Researcher: How does a nanobody grip a mostly helical surface where alanines and larger hydrophobic residues lie among polar and charged ones? That is the problem at this site on a DUF3574 domain-containing protein from Sphingomonadales.

The target sequence is: MEYTHISRIYFGMAIPSGGAVSKEDWAAFEAENIAAYFPDGYTVLPAEGAWRDTDTGQTIHEPTIVVEVAHDGSAQTQAAIRIVATIYKTLFHQQAVMVQTARAEVGFI

The starting nanobody is: DVQLQASGGGSVQAGGSLRLSCVASQNLGDDVPMGWYRQVPGSQRERVALIYRDVTFYAGSVEGRFTISRDNAKNSIYLQMNNLKPEDSAVYYCRADLAPIYWGQGTQVTVSS

Computed backbone of the complex, before any changes:
Amino acid sequence: MEYTHISRIYFGMAIPSGGAVSKEDWAAFEAENIAAYFPDGYTVLPAEGAWRDTDTGQTIHEPTIVVEVAHDGSAQTQAAIRIVATIYKTLFHQQAVMVQTARAEVGFI
Amino acid sequence: DVQLQASGGGSVQAGGSLRLSCVASQNLGDDVPMGWYRQVPGSQRERVALIYRDVTFYAGSVEGRFTISRDNAKNSIYLQMNNLKPEDSAVYYCRADLAPIYWGQGTQVTVSS
């Protein structure tokens, strides 16, 4: 694989109907989906997100897990990113999952 | 509410072929990821193949031997399994990644030496 891109997938941990994605739920999701689709490697970054709820006008603050993947920009990898985001959105009732992709020079020293 | 009906399992000798079918109770379209999973007793289900639009994914252990396909006119996905090995023996389940996720009933595949 020629690494020419970096993608970040932002997984908010709040559940709109109440509650949060537990540590156990995340571990299961990561093992079944993230590890399965990105066997060549990925990085998990703990983070805090804040966004305005467009329905209420309130700022929502939530723990967020960011998964970062270096890849070749192939259709296969882009589909994998979209599928993983779609599964998370479905399982945890998210309104959206933010995905950022940028071209990058990736090296290993 | 979506129902998925998996079929096509059976017994076959090593090196043989089987084709699994999964029929959805309604048209799901291309934007719903669908796939095949398998389970050996005492283990968790593992993903075997997944289709999303025109892109397919396979577990490394089946790549080159199994082919997933989708026929939206029949609300169906298929798994063509060639060159079957004893380690492919499992209950196979189809899944649709909707809200919520829907699973089909299992179909048994048994591969003899």

Modeller: It has to cover nonpolar surface without burying charges that lack partners. Every structure and effect here comes from computational prediction, with no experimental confirmation. Each step is compared with the best design so far, the reference. Numbering runs sequentially along each chain, not by an antibody scheme.

Researcher: Do R53→E and V55→F in CDR2, with D97→Y and P100→N in CDR3, leave the binder's affinity intact?

Modeller: Predicted affinity actually rises greatly, and this becomes the reference. The starting design has no reliable placement on the target. Now E53 forms a salt bridge with target R82, F55 lies against target A75, Q76 and A79, and Y97 meets target I87. N100 makes no lasting contact. Complementary charge and added aromatic surface plausibly help, but no single change can take the credit.

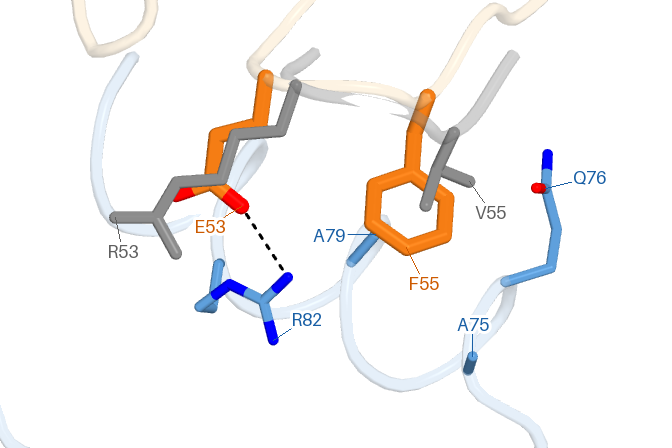
V55→F and R53→E beside target A75, Q76, A79 and R82, with old side chains gray, new ones orange and target residues blue. These views use one predicted model apiece and draw its polar contacts as dashes; the description keeps to bonds found in a majority of the models.

Researcher: Would D31→F, Y52→D, R95→K and I101→F hurt how the binder sticks?

Modeller: Yes, they are predicted to hurt badly. In the reference, Y52 in CDR2 rests on target R82 and I83, and I101 in CDR3 on target L91. D31 in CDR1 only grazes target T86, as R95 does target L91. The variant has no dependable pose, so the cause stays unclear.

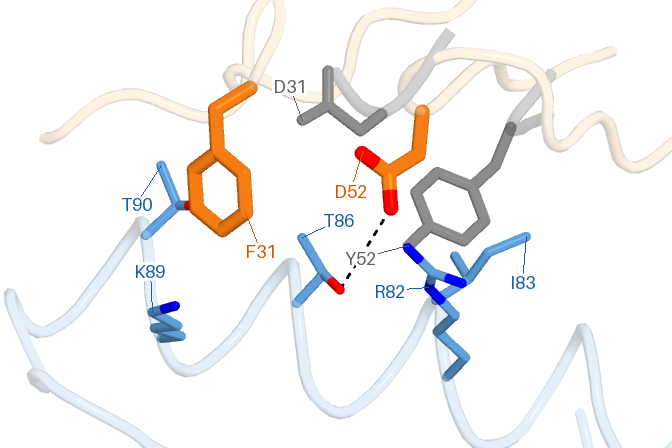
Y52→D and D31→F with target R82, I83, T86, K89 and T90.

Researcher: If F57→G were made in CDR2, would binding suffer?

Modeller: Yes, modelled binding suffers severely. The F57 ring spans target Y37, Q76, A79, A80 and I83. Glycine removes that side chain and loosens the backbone, and the binder no longer docks convincingly.

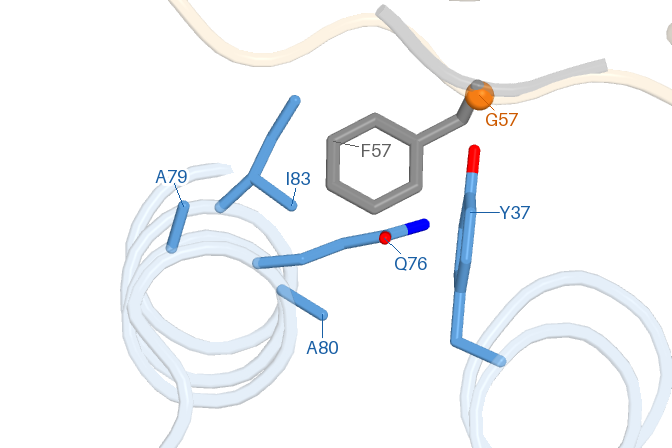
F57→G with target Y37, Q76, A79, A80 and I83.

Researcher: Does the F57→L variant bind more tightly than the reference?

Modeller: No, predicted binding is far weaker, again without a settled pose. Leucine is hydrophobic, but smaller and branched. Since it fails as glycine does, this patch probably needs the reach or flat face of the ring.

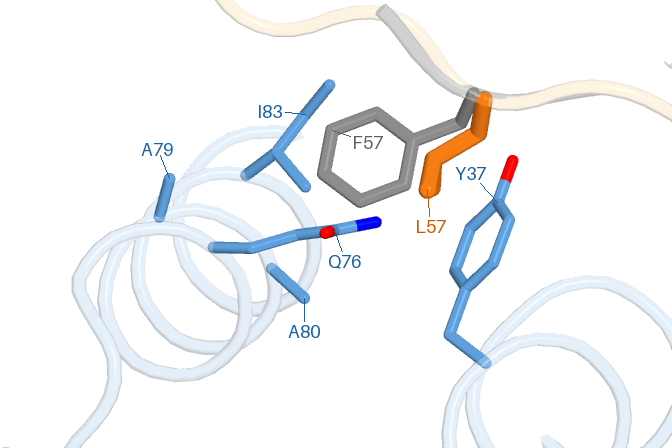
F57→L with target Y37, Q76, A79, A80 and I83.

Researcher: How would P33→R, F57→L, L98→Y and A99→L together change the interaction?

Modeller: They are expected to weaken it greatly. In the reference, P33 in CDR1 sits against target T86, while L98 and A99 in CDR3 brush target T90. The variant cannot be placed reliably. Losing the F57 ring could account for that alone, so the other changes cannot be judged.

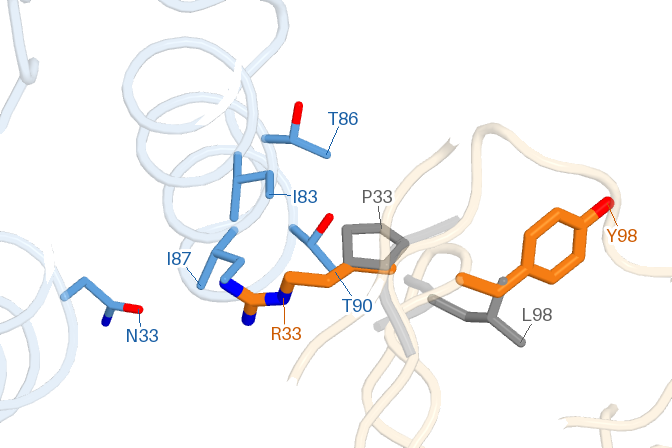
P33→R and L98→Y laid onto the reference pose, with target N33, I83, T86, I87 and T90.

Researcher: Does affinity survive P33→S, F55→N, F57→L and A99→L?

Modeller: No, computed affinity drops sharply, and no clear binding arrangement remains. Both rings that cover target Q76 and A79 are gone, as is the proline against target T86. Once more, F57→L masks whatever the others do.

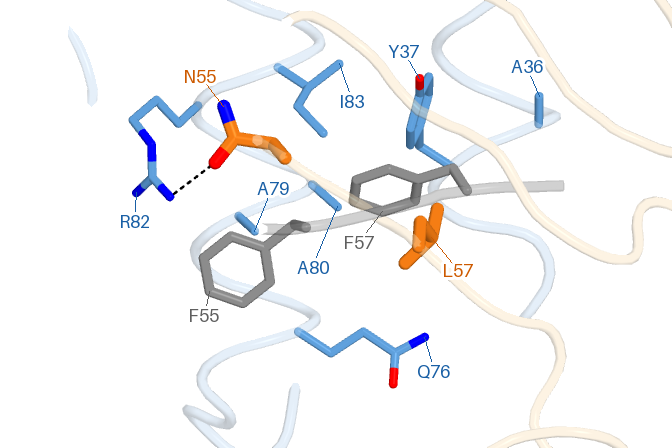
F57→L and F55→N with target residues including Y37, Q76, A79, A80 and I83.

Researcher: Would Y52→E hurt the binder's hold?

Modeller: No, the prediction shows no real effect, and the reference stays. Tyrosine lies against target R82 and I83; glutamate keeps the I83 contact and forms a salt bridge with R82. Elsewhere, the binder's framework Y37 loses its hydrogen bond to target E32. The gains and losses may cancel.

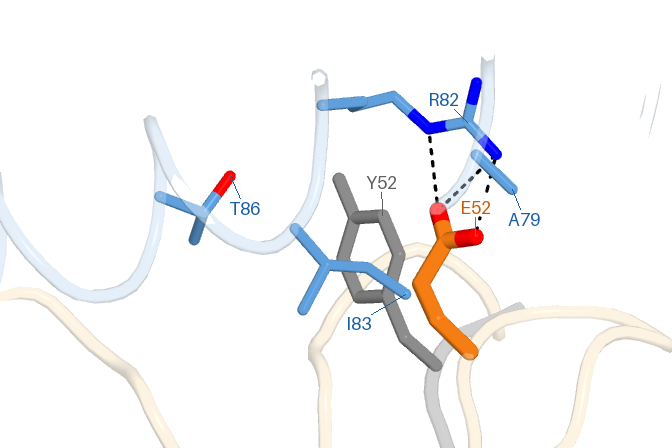
Y52→E with target A79, R82, I83 and T86.

Researcher: If F57→G were paired with A99→P, would binding suffer?

Modeller: Yes, predicted binding suffers heavily, and the placement becomes uncertain. A99 only skims target T90 and H93, and proline there evidently cannot make up for the missing F57 ring.

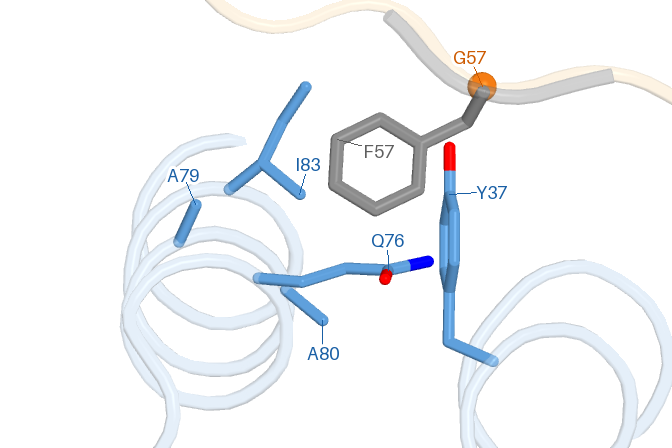
F57→G amid target Y37, Q76, A79, A80 and I83.

Researcher: Does a variant with L28→I and I101→V bind more tightly than the reference?

Modeller: Yes, it is predicted to, and both changes carry forward. Position 28 in CDR1 has no persistent target contact with either residue. At 101, the shorter valine meets target T90, where isoleucine meets L91. Binder Y52 gains a hydrogen bond to target R82, while binder L50 loses touch with target Y37. That suggests a small resettling of the interface, without showing which change is responsible.

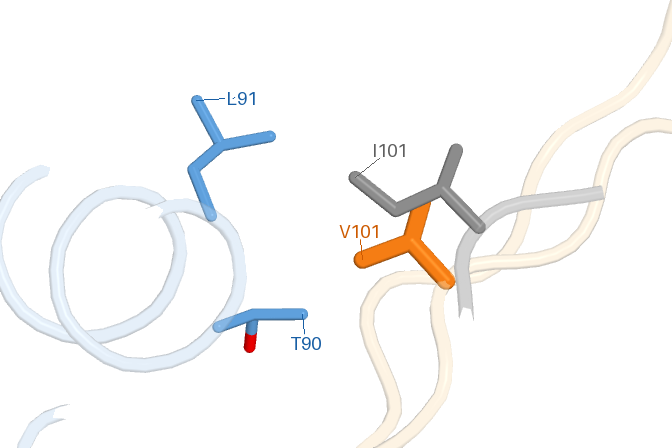
I101→V with target T90 and L91.

Researcher: How would R95→I, at the base of CDR3, change the interaction?

Modeller: It strengthens the modelled interaction and gives a new reference. Arginine just reaches target L91, and isoleucine has no stable target contact. Elsewhere, binder P33 gains target I87 and L50 regains target Y37, while the hydrogen bond from Y52 to target R82 and the contact of V101 with target T90 disappear. The benefit may be indirect, with a compact, uncharged side chain helping the loops to seat.

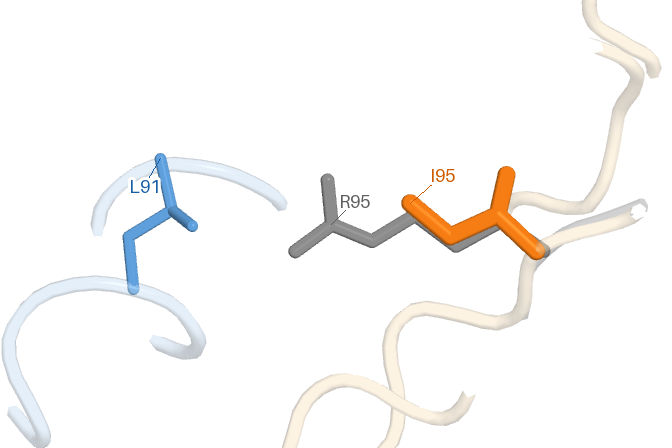
R95→I with target L91.

Researcher: Does L98→G leave affinity intact?

Modeller: Yes, predicted affinity is intact, though the reference keeps leucine. Position 98 now hydrogen bonds to target T90 through its backbone, which glycine also does, so the side chain seems dispensable. Binder P33 loses its contact with target I87 at no evident cost.

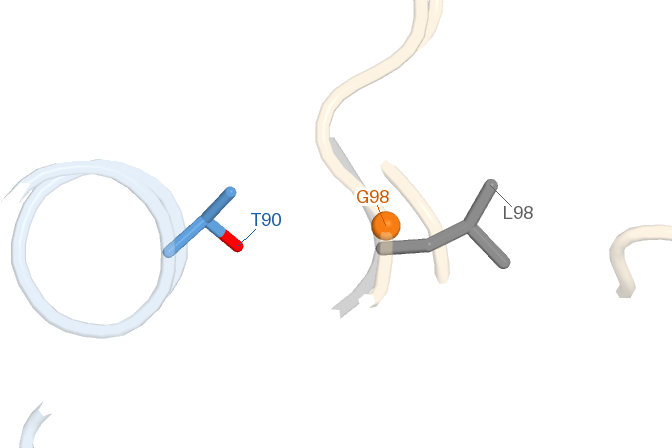
L98→G with target T90.

Researcher: Would Y97→D with A99→D hurt how the binder sticks?

Modeller: Yes, the predicted harm is large. D97 still touches target I87 and T90, as tyrosine does, and even adds a hydrogen bond to T90; position 99 stays peripheral. But binder P33 loses target I87, and in the framework, Y37 loses its packing and R47 its salt bridge with target E32, although R47 gains contact with target Y37. A carboxylate beside a hydrophobic residue may cost more in lost hydration than a hydrogen bond repays.

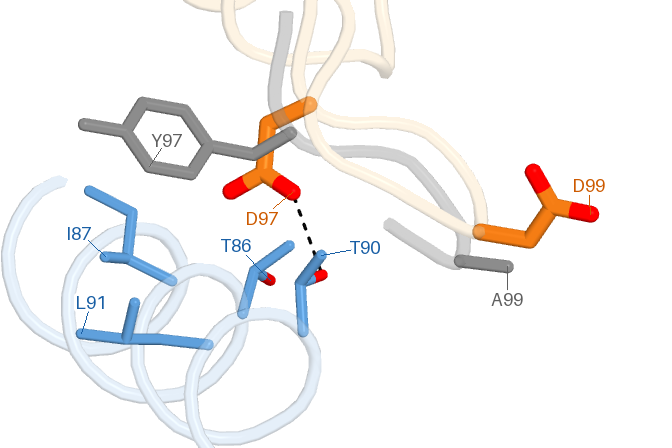
Y97→D and A99→D with target T86, I87, T90 and L91.

Researcher: If only A99→D were made, would binding suffer?

Modeller: No, computed binding holds steady, and the reference stands. Aspartate, like alanine, merely brushes target T90 and H93. That points to Y97→D as the main problem in the previous step, though the two charges might also be worse together.

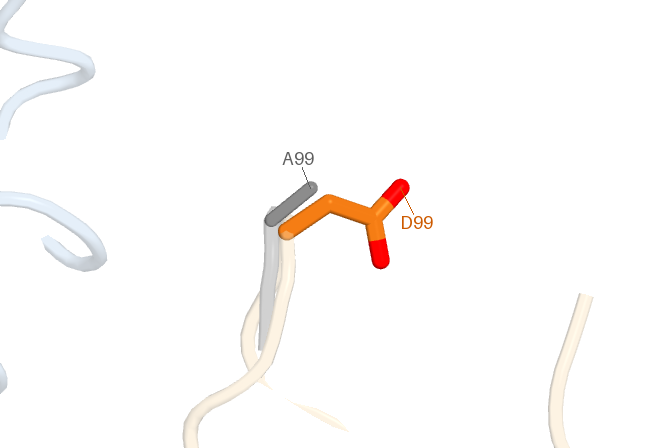
A99→D, with no target residue near enough to draw.

Researcher: Does the D30→S variant bind more tightly than the reference?

Modeller: No, predicted binding is essentially unchanged, so D30 stays. Neither residue at this CDR1 position engages the target consistently, which probably explains why the charge matters so little.

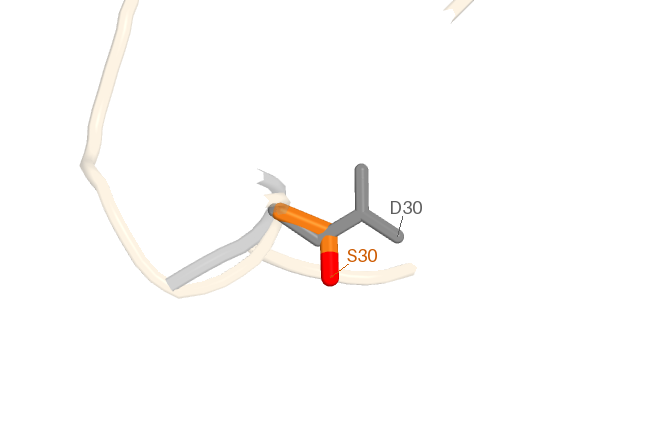
D30→S, with no target residue close enough to show.

Researcher: How would Y97→F change the interaction?

Modeller: It is expected to make little difference, and tyrosine is retained. Phenylalanine covers the same target residues, I87 and T90, although binder L50 slips from target Y37 and F57 from target Q76. Taken with the aspartate result, this suggests that the ring matters at 97 and the hydroxyl is optional.

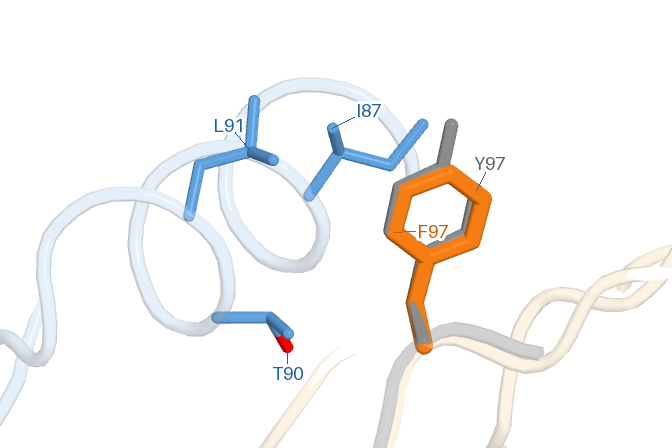
Y97→F with target I87, T90 and L91.

Researcher: Do P33→L, Y52→S, E53→Q and A99→T leave affinity intact?

Modeller: No, modelled affinity falls steeply. S52 gives up the tyrosine's contacts with target R82 and I83, and neutral Q53 loses the salt bridge to R82. L33 keeps target T86 but trades I87 for I83, and T99 stays marginal. Binder D54 and F55 pick up target R82, while binder Y37 and R47 lose contacts with target E32. Stripping 52 and 53 of their partners is a plausible cause, but it is not isolated.

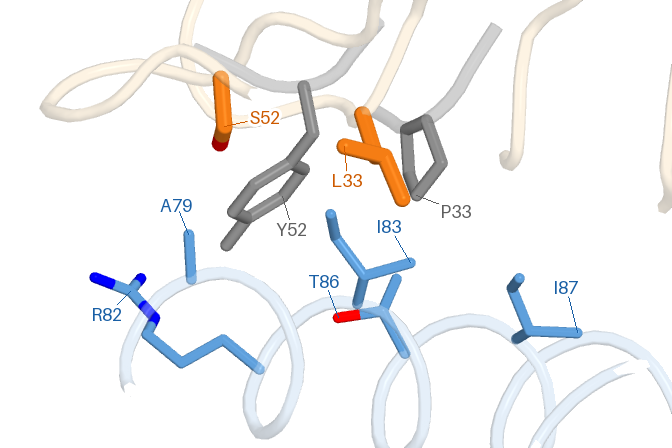
P33→L and Y52→S with target A79, R82, I83, T86 and I87.

Researcher: Would D31→E, L50→F, Y52→W and A99→V hurt the binder's hold?

Modeller: Yes, they are predicted to hurt a great deal. Position 50 shifts from target Y37 to I83, and W52 adds target A79 to the tyrosine's contacts. E31 loses a faint touch on target T86, and V99 remains at the edge. Binder Y97 and V101 gain target L91. However, target E32 loses its hydrogen bond with binder Y37 and its salt bridge with R47, pairing with binder R45 instead. The bulkier rings may push the binder into a poorer fit despite the new contacts.

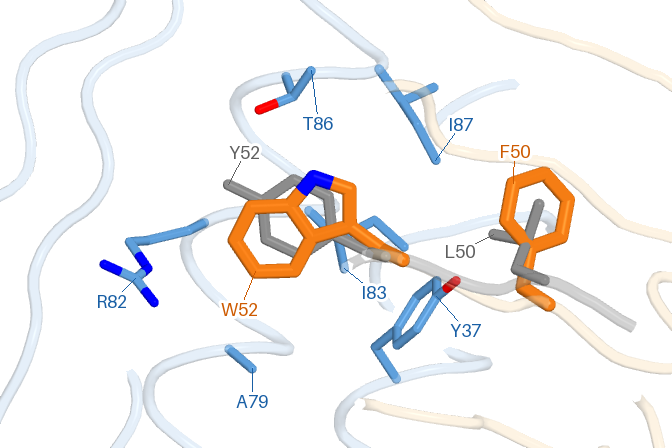
Y52→W and L50→F with target Y37, A79, R82, I83, T86 and I87.

Researcher: If Y52→I and F55→L were made, would binding suffer?

Modeller: No, it holds steady in the prediction, and the reference is unchanged. I52 keeps target I83 but not R82, L55 keeps target A75 and A79 but not Q76, and P33 loses target I87. Smaller hydrophobic side chains seem to suffice here, unlike at 57.

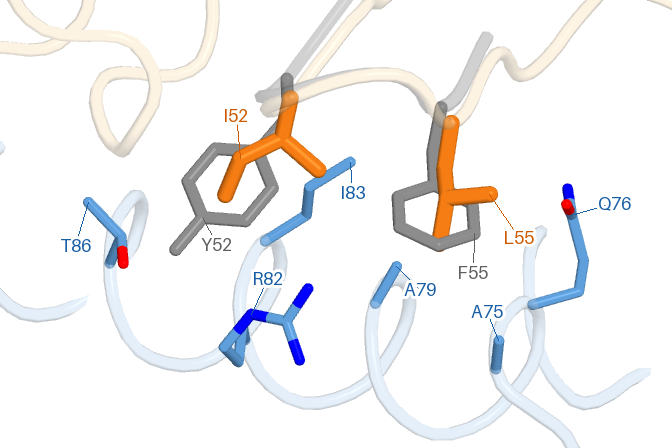
F55→L and Y52→I with target A75, Q76, A79, R82, I83 and T86.

Researcher: Which design is best overall?

Modeller: The one carrying L28→I, R53→E, V55→F, R95→I, D97→Y, P100→N and I101→V. It is predicted to bind far better than the start, with a confidently modelled interface.

Its sequence is: DVQLQASGGGSVQAGGSLRLSCVASQNIGDDVPMGWYRQVPGSQRERVALIYEDFTFYAGSVEGRFTISRDNAKNSIYLQMNNLKPEDSAVYYCIAYLANVYWGQGTQVTVSS

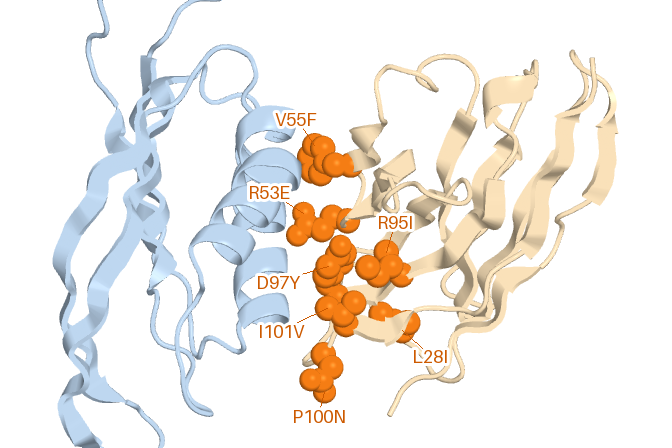
The final complex, with the target pale blue, the binder pale orange and side chains that differ from the start as orange spheres.

Researcher: What does this target want from a binder?

Modeller: Most clearly, the predictions favor phenylalanine at binder position 57, against the patch around target Y37, A79, A80 and I83. They also favor tyrosine or phenylalanine at 97, over target I87 and T90. Glutamate at 53 facing target R82, and phenylalanine or leucine at 55 over target A75 and A79, fit well, though that evidence comes from combined changes. Position 52 accepts tyrosine, glutamate or isoleucine, each of which reaches target I83, and isoleucine is preferred to arginine at 95. Binder P33 covers target T86 and I87, framework Y37 and R47 supply polar partners for target E32, and the backbones of 56 and 98 bond to target Q76 and T90. The side chains at 30, 98 and 99 tolerate the single changes tried.

The predictions argue against shrinking F57 and, less directly, against aspartate at 97, removing the contacts of 52 and 53 together, or enlarging 50 and 52 together.